Engineer: A phenylalanine on one of the target's helices, set among other aromatic side chains, marks this site. The target is a YchJ-like middle NTF2-like domain-containing protein from Chlamydiota, possibly just one domain of it, and the binder is a nanobody.

Target: MSCSCHSEKPYEKCCAPYHAGTLLPPTASALMRSRYSGYALGKVDYILDTTHPDHPDNRIPIAQRRKQIEAFCQQTRFEGLEILSSEDGEPYSYVIFRAILSQNGVDGSFTERSQFAKVKGRWLYLKGERPNVSHGSTRGDE

Starting nanobody: QVQLQESGGGLVQPGGSLRLSCAASGTDRIIFNMGWYRQAPGKERELVASIAPFGAIDYAESVEGRFTISRDNVKNTLYLQMNSLKPEDTAMYYCRDESTDSWGQGTQVTVSS

Modelled complex:
Amino acid sequence: MSCSCHSEKPYEKCCAPYHAGTLLPPTASALMRSRYSGYALGKVDYILDTTHPDHPDNRIPIAQRRKQIEAFCQQTRFEGLEILSSEDGEPYSYVIFRAILSQNGVDGSFTERSQFAKVKGRWLYLKGERPNVSHGSTRGDE
Amino acid sequence: QVQLQESGGGLVQPGGSLRLSCAASGTDRIIFNMGWYRQAPGKERELVASIAPFGAIDYAESVEGRFTISRDNVKNTLYLQMNSLKPEDTAMYYCRDESTDSWGQGTQVTVSS
């Protein structure tokens, strides 16, 4: 079965080792893909464990965050992922991606520039922001 | 259909702070793609801040560093913390569900010297 991160690789050779914890994602792009497939497969603890401590959602009590992530995973169809660019660096890396998703037929697709930080050898999701280039922020004009 | 209700507006001195809330009701769906907009008298409605499904946040340049958007998916509530308020921030503030293009009724923020 192809991985839910839309890499076109089998899950077992793509995100499965990251979800199982037997390997760490070697790049921010690999982490981003593994978080996308983590959402698609309801890997709530994986999303929690790969979120940087300084992420704004970490100010929410952990039991409440778990319920929020679980509900999001259960209500959302994860239909596509495209990596538009990546900017590799240390301690910070950036990935611009477009996610195709919906809830109960309502389109929720979006483009994000995600910042990742390397902490003690692990890439963690730090925050997302508006892309500096308007590739995915405008519909119908480009 | 989602129904959105803003609260927390009011009169404040320049340099002051306000916290706006936007409660969502009338839906079982978790609101996840949301924005705060504002409209001053005689002007077009403009985006102030938005938050995307995975938590990406975007701010208008005029408010960056002063305003903070956040959400609580359990309470289905969107927030806007507004610090260092200026007279130019005086406007009616609206929350919007970007996915359904649904708007709240608005809450007035007035910053007077």

Analyst: Numbering runs sequentially along each chain, without antibody conventions. Every structure and outcome here is computed rather than measured, with effects judged by comparing predicted interfaces.

Engineer: What do F32L in CDR1 and F54Y in CDR2 do together?

Analyst: Predicted affinity falls sharply. Originally, binder Phe32 rests against target Phe72, Leu101, Gln103 and Gly108, while Phe54 fills a pocket lined by target Tyr36, Tyr39, Phe72, Phe78, Phe97, Leu101 and Phe110. The variant has no reliable placement, so neither swap can be singled out.

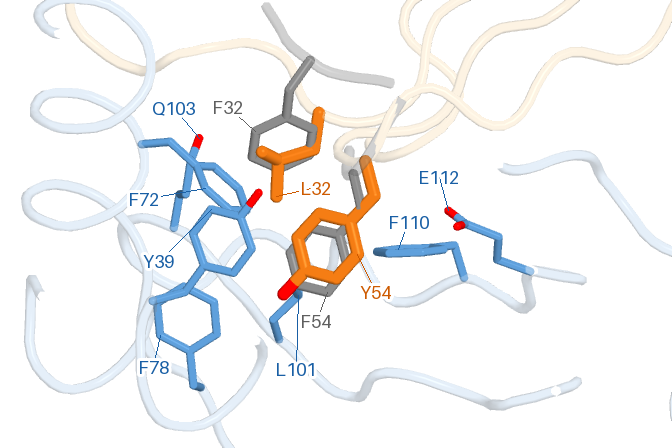
F54Y and F32L near target Tyr39, Phe72 and Leu101, with old side chains gray, new ones orange and target residues blue. The close-ups each come from a single predicted structure, whose polar contacts are dashed; the description keeps to bonds found in a majority of the models.

Engineer: And G55W with A56V, in CDR2?

Analyst: This variant badly underperforms in silico. Binder Gly55 has no steady contact, and Ala56 lies against target Glu112 and Gly128. Extra bulk might crowd the loop, but no dependable pose emerges to confirm that.

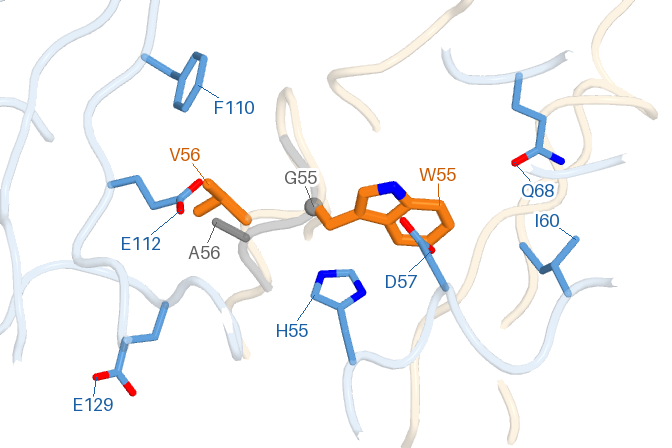
A56V and G55W laid onto the earlier pose, near target His55, Asp57 and Glu112.

Engineer: How about F32Y with D58E?

Analyst: It is a much poorer predicted binder. The swaps add a hydroxyl beside target Phe72 and Leu101 and lengthen the CDR2 acid that pairs with target Arg130. The pose becomes uncertain, leaving the cause open.

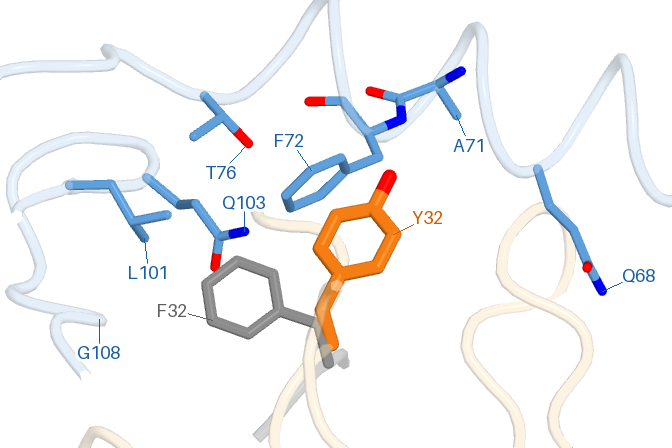
F32Y near target Phe72, Leu101 and Gln103.

Engineer: What about I57R alone, in CDR2?

Analyst: Predicted affinity rises greatly. The isoleucine only grazes target Gly128 and Arg130, whereas the arginine lies against target Pro56 and forms a salt bridge with target Asp57. A long, positive side chain apparently reaches an unused acid. This becomes the parent sequence, the baseline for comparison.

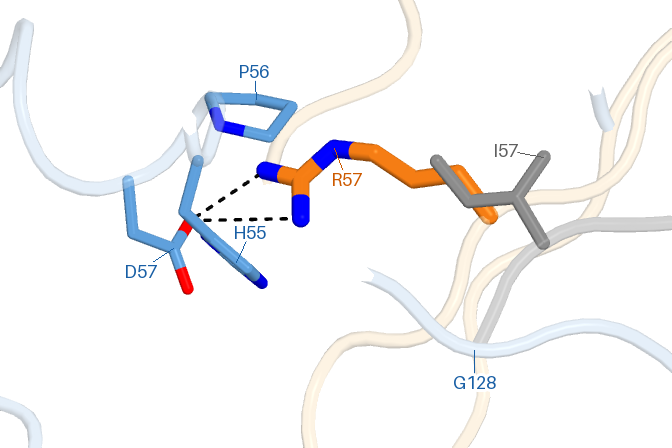
I57R near target Pro56 and Asp57.

Engineer: What happens with P53V and A56S?

Analyst: The variant underperforms in silico by a wide margin. Binder Ser56 gains a hydrogen bond to target Glu112, but Val53 keeps only target Phe72, where proline also touches Phe110. Binder Phe54 loses target Leu101 too. Proline's rigid ring may shape this loop, though the swaps are not separated.

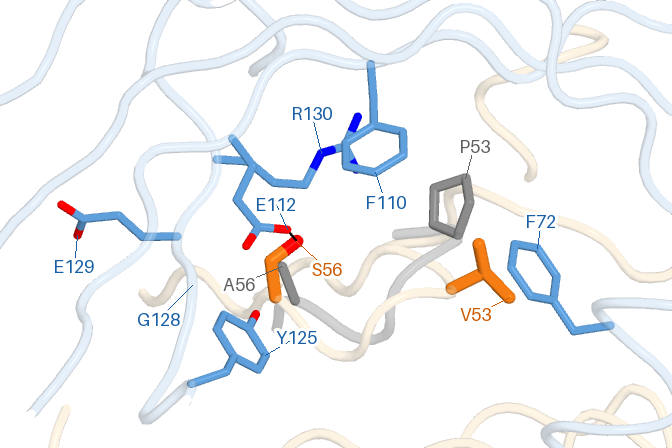
A56S and P53V near target Phe72, Phe110 and Glu112.

Engineer: And F54Y by itself?

Analyst: Predicted affinity drops steeply. Tyrosine keeps the aromatic contacts but loses target Leu101, and a new backbone hydrogen bond between binder Arg57 and target Gly128 does not compensate. Burying a hydroxyl in this hydrophobic pocket is probably costly.

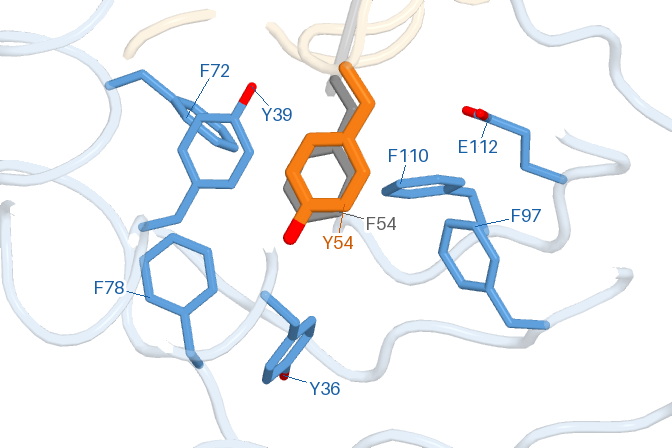
F54Y among target Tyr36, Tyr39, Phe72 and Phe110.

Engineer: What does F54L do alongside S50V in CDR2?

Analyst: The pair makes a far poorer predicted binder. Binder Val50 picks up target Arg130, but Leu54 retains only target Tyr39, Phe72 and Phe110. Leucine seems too small to fill the pocket, though Val50 may share the blame.

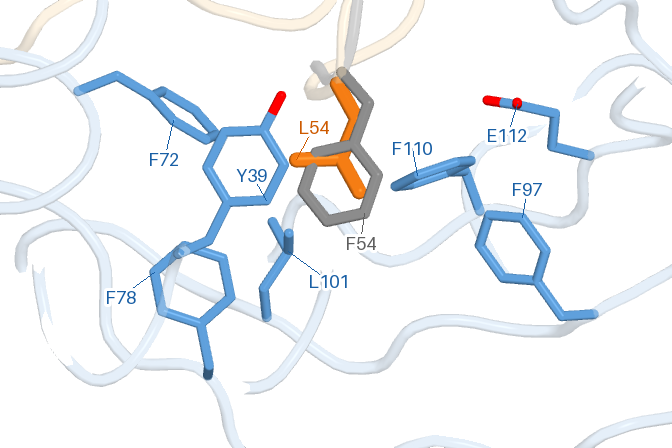
F54L near target Tyr39, Phe72 and Phe110.

Engineer: And F54I with S99D in CDR3?

Analyst: This variant underperforms in silico. The pose shifts, and binder Ile54 likewise reaches only target Tyr39, Phe72 and Phe110. Asp99, like the serine, merely brushes the target loop around Asp107. Losing the aromatic ring is the likelier cause.

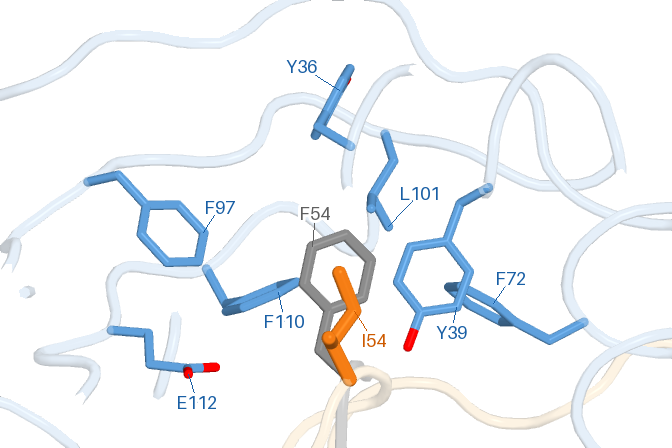
F54I near target Tyr39, Phe72 and Phe110.

Engineer: What if S99D comes with A56R?

Analyst: Predicted affinity rises. Binder Arg56 keeps alanine's contacts, extends along target Glu129 and Arg130, and hydrogen-bonds to the backbone of target Thr111. That reach may outweigh the like charge of Arg130. Asp99 still makes little contact here, but credit cannot be divided. Both swaps join the parent sequence.

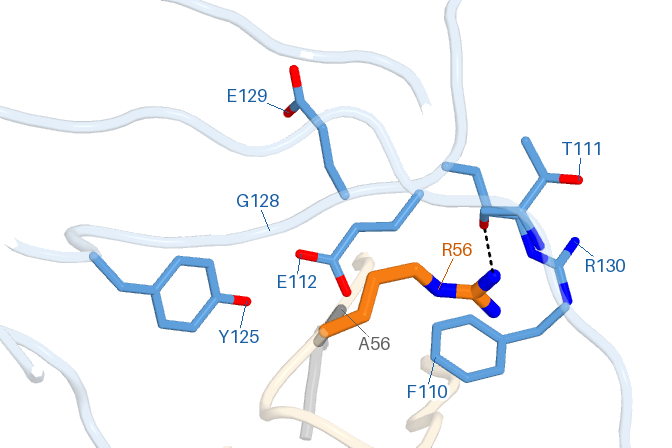
A56R near target Thr111, Glu112, Glu129 and Arg130.

Engineer: How do I30S and F32L fare in CDR1?

Analyst: They give a better predicted binder, and both enter the parent sequence. Binder residue 30 leaves target Ala71 and Gln75 for Val106. Leu32 gives up target Phe72 and Thr76 but holds Leu101, Ser102, Gln103 and Gly108. The backbones of binder Arg29 and Ile31 gain hydrogen bonds to target Asn104 and Gln103, respectively. Together, the smaller side chains seem to let CDR1 settle against this target loop.

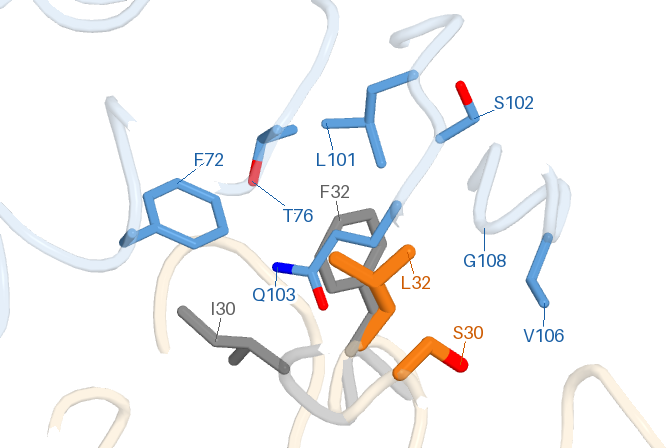
F32L and I30S near target Leu101, Gln103 and Val106.

Engineer: What about T27A with S30Y, also in CDR1?

Analyst: Predicted affinity falls. Binder residue 27 hardly meets the target either way. Tyr30 trades target Val106 for Gln75 and Gln103, and binder Leu32 loses target Leu101 and Ser102, suggesting that the large ring displaces CDR1.

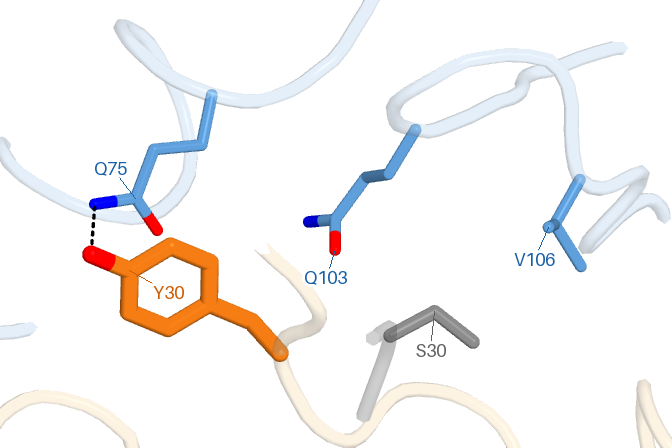
S30Y near target Gln75, Gln103 and Val106.

Engineer: And S30T with G55R?

Analyst: That variant underperforms heavily in silico. Binder Arg55 forms a salt bridge with target Asp57, and Thr30 hydrogen-bonds to target Gln75 and Gln103, yet the backbone bonds from binder Arg29 and Ile31 vanish. Those losses, or giving up glycine's flexibility, may outweigh the attractive new contacts.

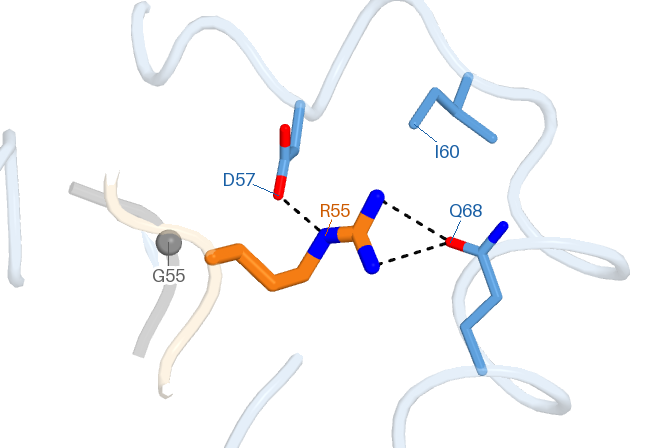
G55R near target Asp57 and Gln68.

Engineer: What does R29Y do in CDR1?

Analyst: Predicted affinity is essentially unchanged, so the parent sequence stays. Both residues hydrogen-bond to target Asn104 through their backbone, which probably makes the side chain secondary.

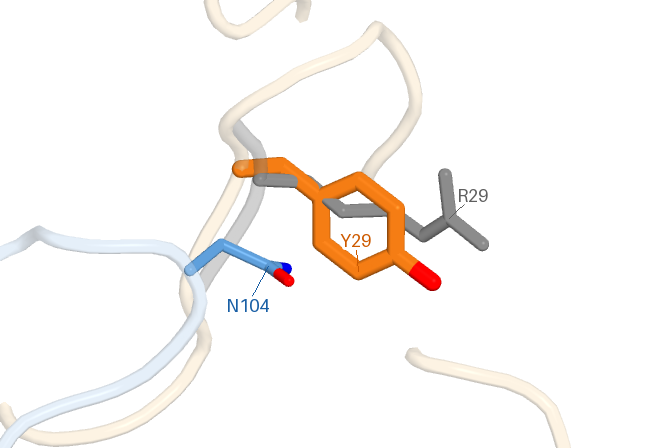
R29Y near target Asn104.

Engineer: And D28Y in CDR1 with R56T?

Analyst: The variant performs about equally in silico and is not kept. Binder residue 28 stays peripheral. Thr56 replaces arginine's bond to target Thr111 with hydrogen bonds to target Glu112 and Tyr125, so positive charge appears dispensable here.

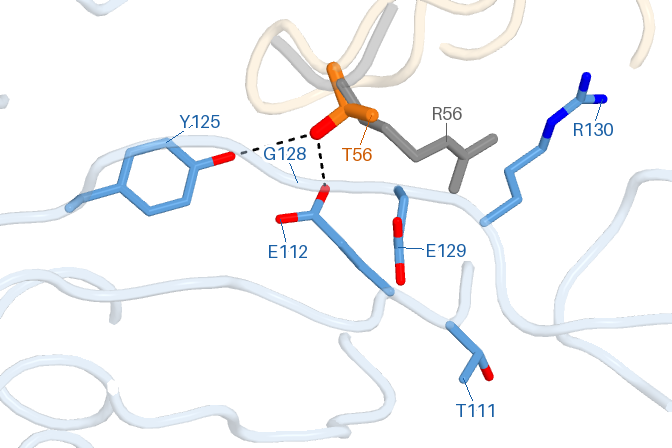
R56T near target Thr111, Glu112 and Tyr125.

Engineer: How about F54L with G55L?

Analyst: Predicted affinity falls a long way. Binder Leu54 loses target Met32, Tyr36, Phe78 and Leu101. Leu55 gains a backbone hydrogen bond to target His55, but binder Arg57 slips off target Pro56. An underfilled pocket and a disturbed loop could both contribute.

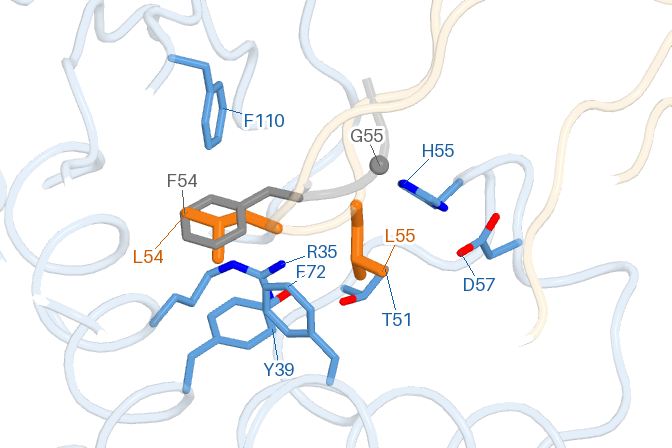
F54L and G55L near target Tyr39, His55, Phe72 and Phe110.

Engineer: What about P53I with R56F?

Analyst: It is a far poorer predicted binder. The swaps remove the proline against target Phe72, Leu101 and Phe110 and put a hydrophobic ring where arginine meets target Glu112 and Glu129. Without a trustworthy pose, contacts cannot say which matters.

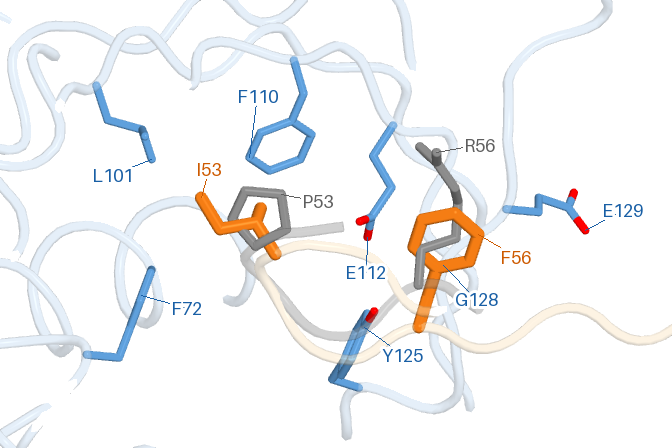
R56F and P53I near target Phe72, Phe110 and Glu112.

Engineer: And D28W with N33Y, both in CDR1?

Analyst: The pair underperforms markedly in silico. Binder Trp28 gains a backbone hydrogen bond to target Asn104. Tyr33 touches target Arg139 but forfeits asparagine's bond to the backbone of target Gly108, while binder Pro53 loses target Phe72 and Leu101. The added bulk may lever the loops away.

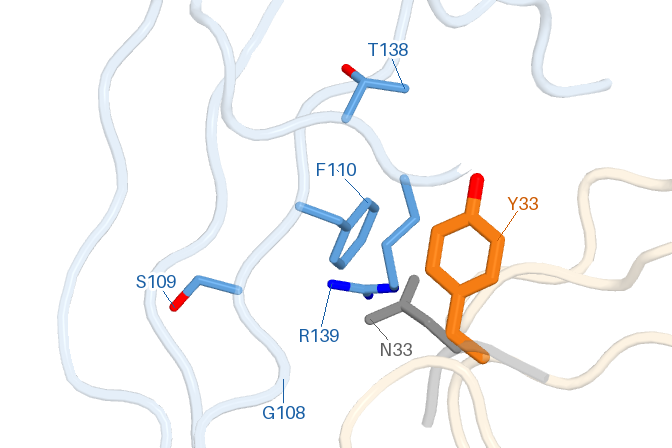
N33Y near target Gly108 and Arg139.

Engineer: What do D28N and S50T do?

Analyst: Predicted affinity holds about level, and the parent sequence stays. Binder Asn28 only skims target Asn104 and Val106, as aspartate does. Thr50 loses serine's hydrogen bond to target Arg130, apparently at little cost.

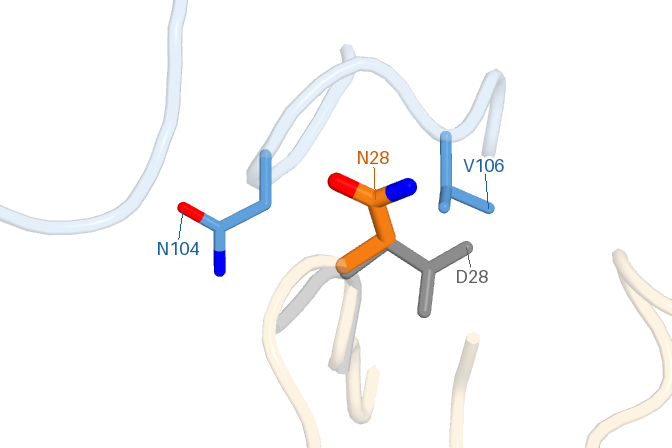
D28N near target Asn104 and Val106.

Engineer: Which design comes out best overall?

Analyst: The one carrying I30S, F32L, A56R, I57R and S99D. It is a far better predicted binder than the start, with a confidently modelled interface in which binder Asp99 also forms a salt bridge with target Arg139.

Final nanobody: QVQLQESGGGLVQPGGSLRLSCAASGTDRSILNMGWYRQAPGKERELVASIAPFGRRDYAESVEGRFTISRDNVKNTLYLQMNSLKPEDTAMYYCRDEDTDSWGQGTQVTVSS

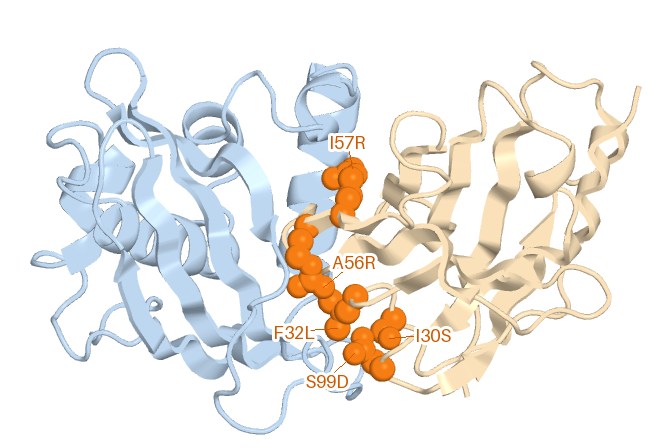
The whole final complex, with the target pale blue, the binder pale orange and side chains differing from the start as orange spheres.

Engineer: So what does this target want from a binder?

Analyst: The predictions favor Phe54 in the aromatic pocket around target Phe72, flanked by Pro53 and Gly55. They favor Arg57 reaching target Asp57, the clearest single gain, and retain Asp58 opposite target Arg130. Position 56 accommodates arginine or threonine, both able to hydrogen-bond to the target's strands. In CDR1, they favor small Ser30 with Leu32, backbone bonds to target Gln103 and Asn104, and Asn33 bonding to target Gly108. Positions 28 and 29 look more permissive.

They disfavor a hydroxyl or an aliphatic side chain at 54. Replacing Pro53 or Gly55, or putting tyrosine at 30 or 33, also looks risky, although those swaps appear only in pairs.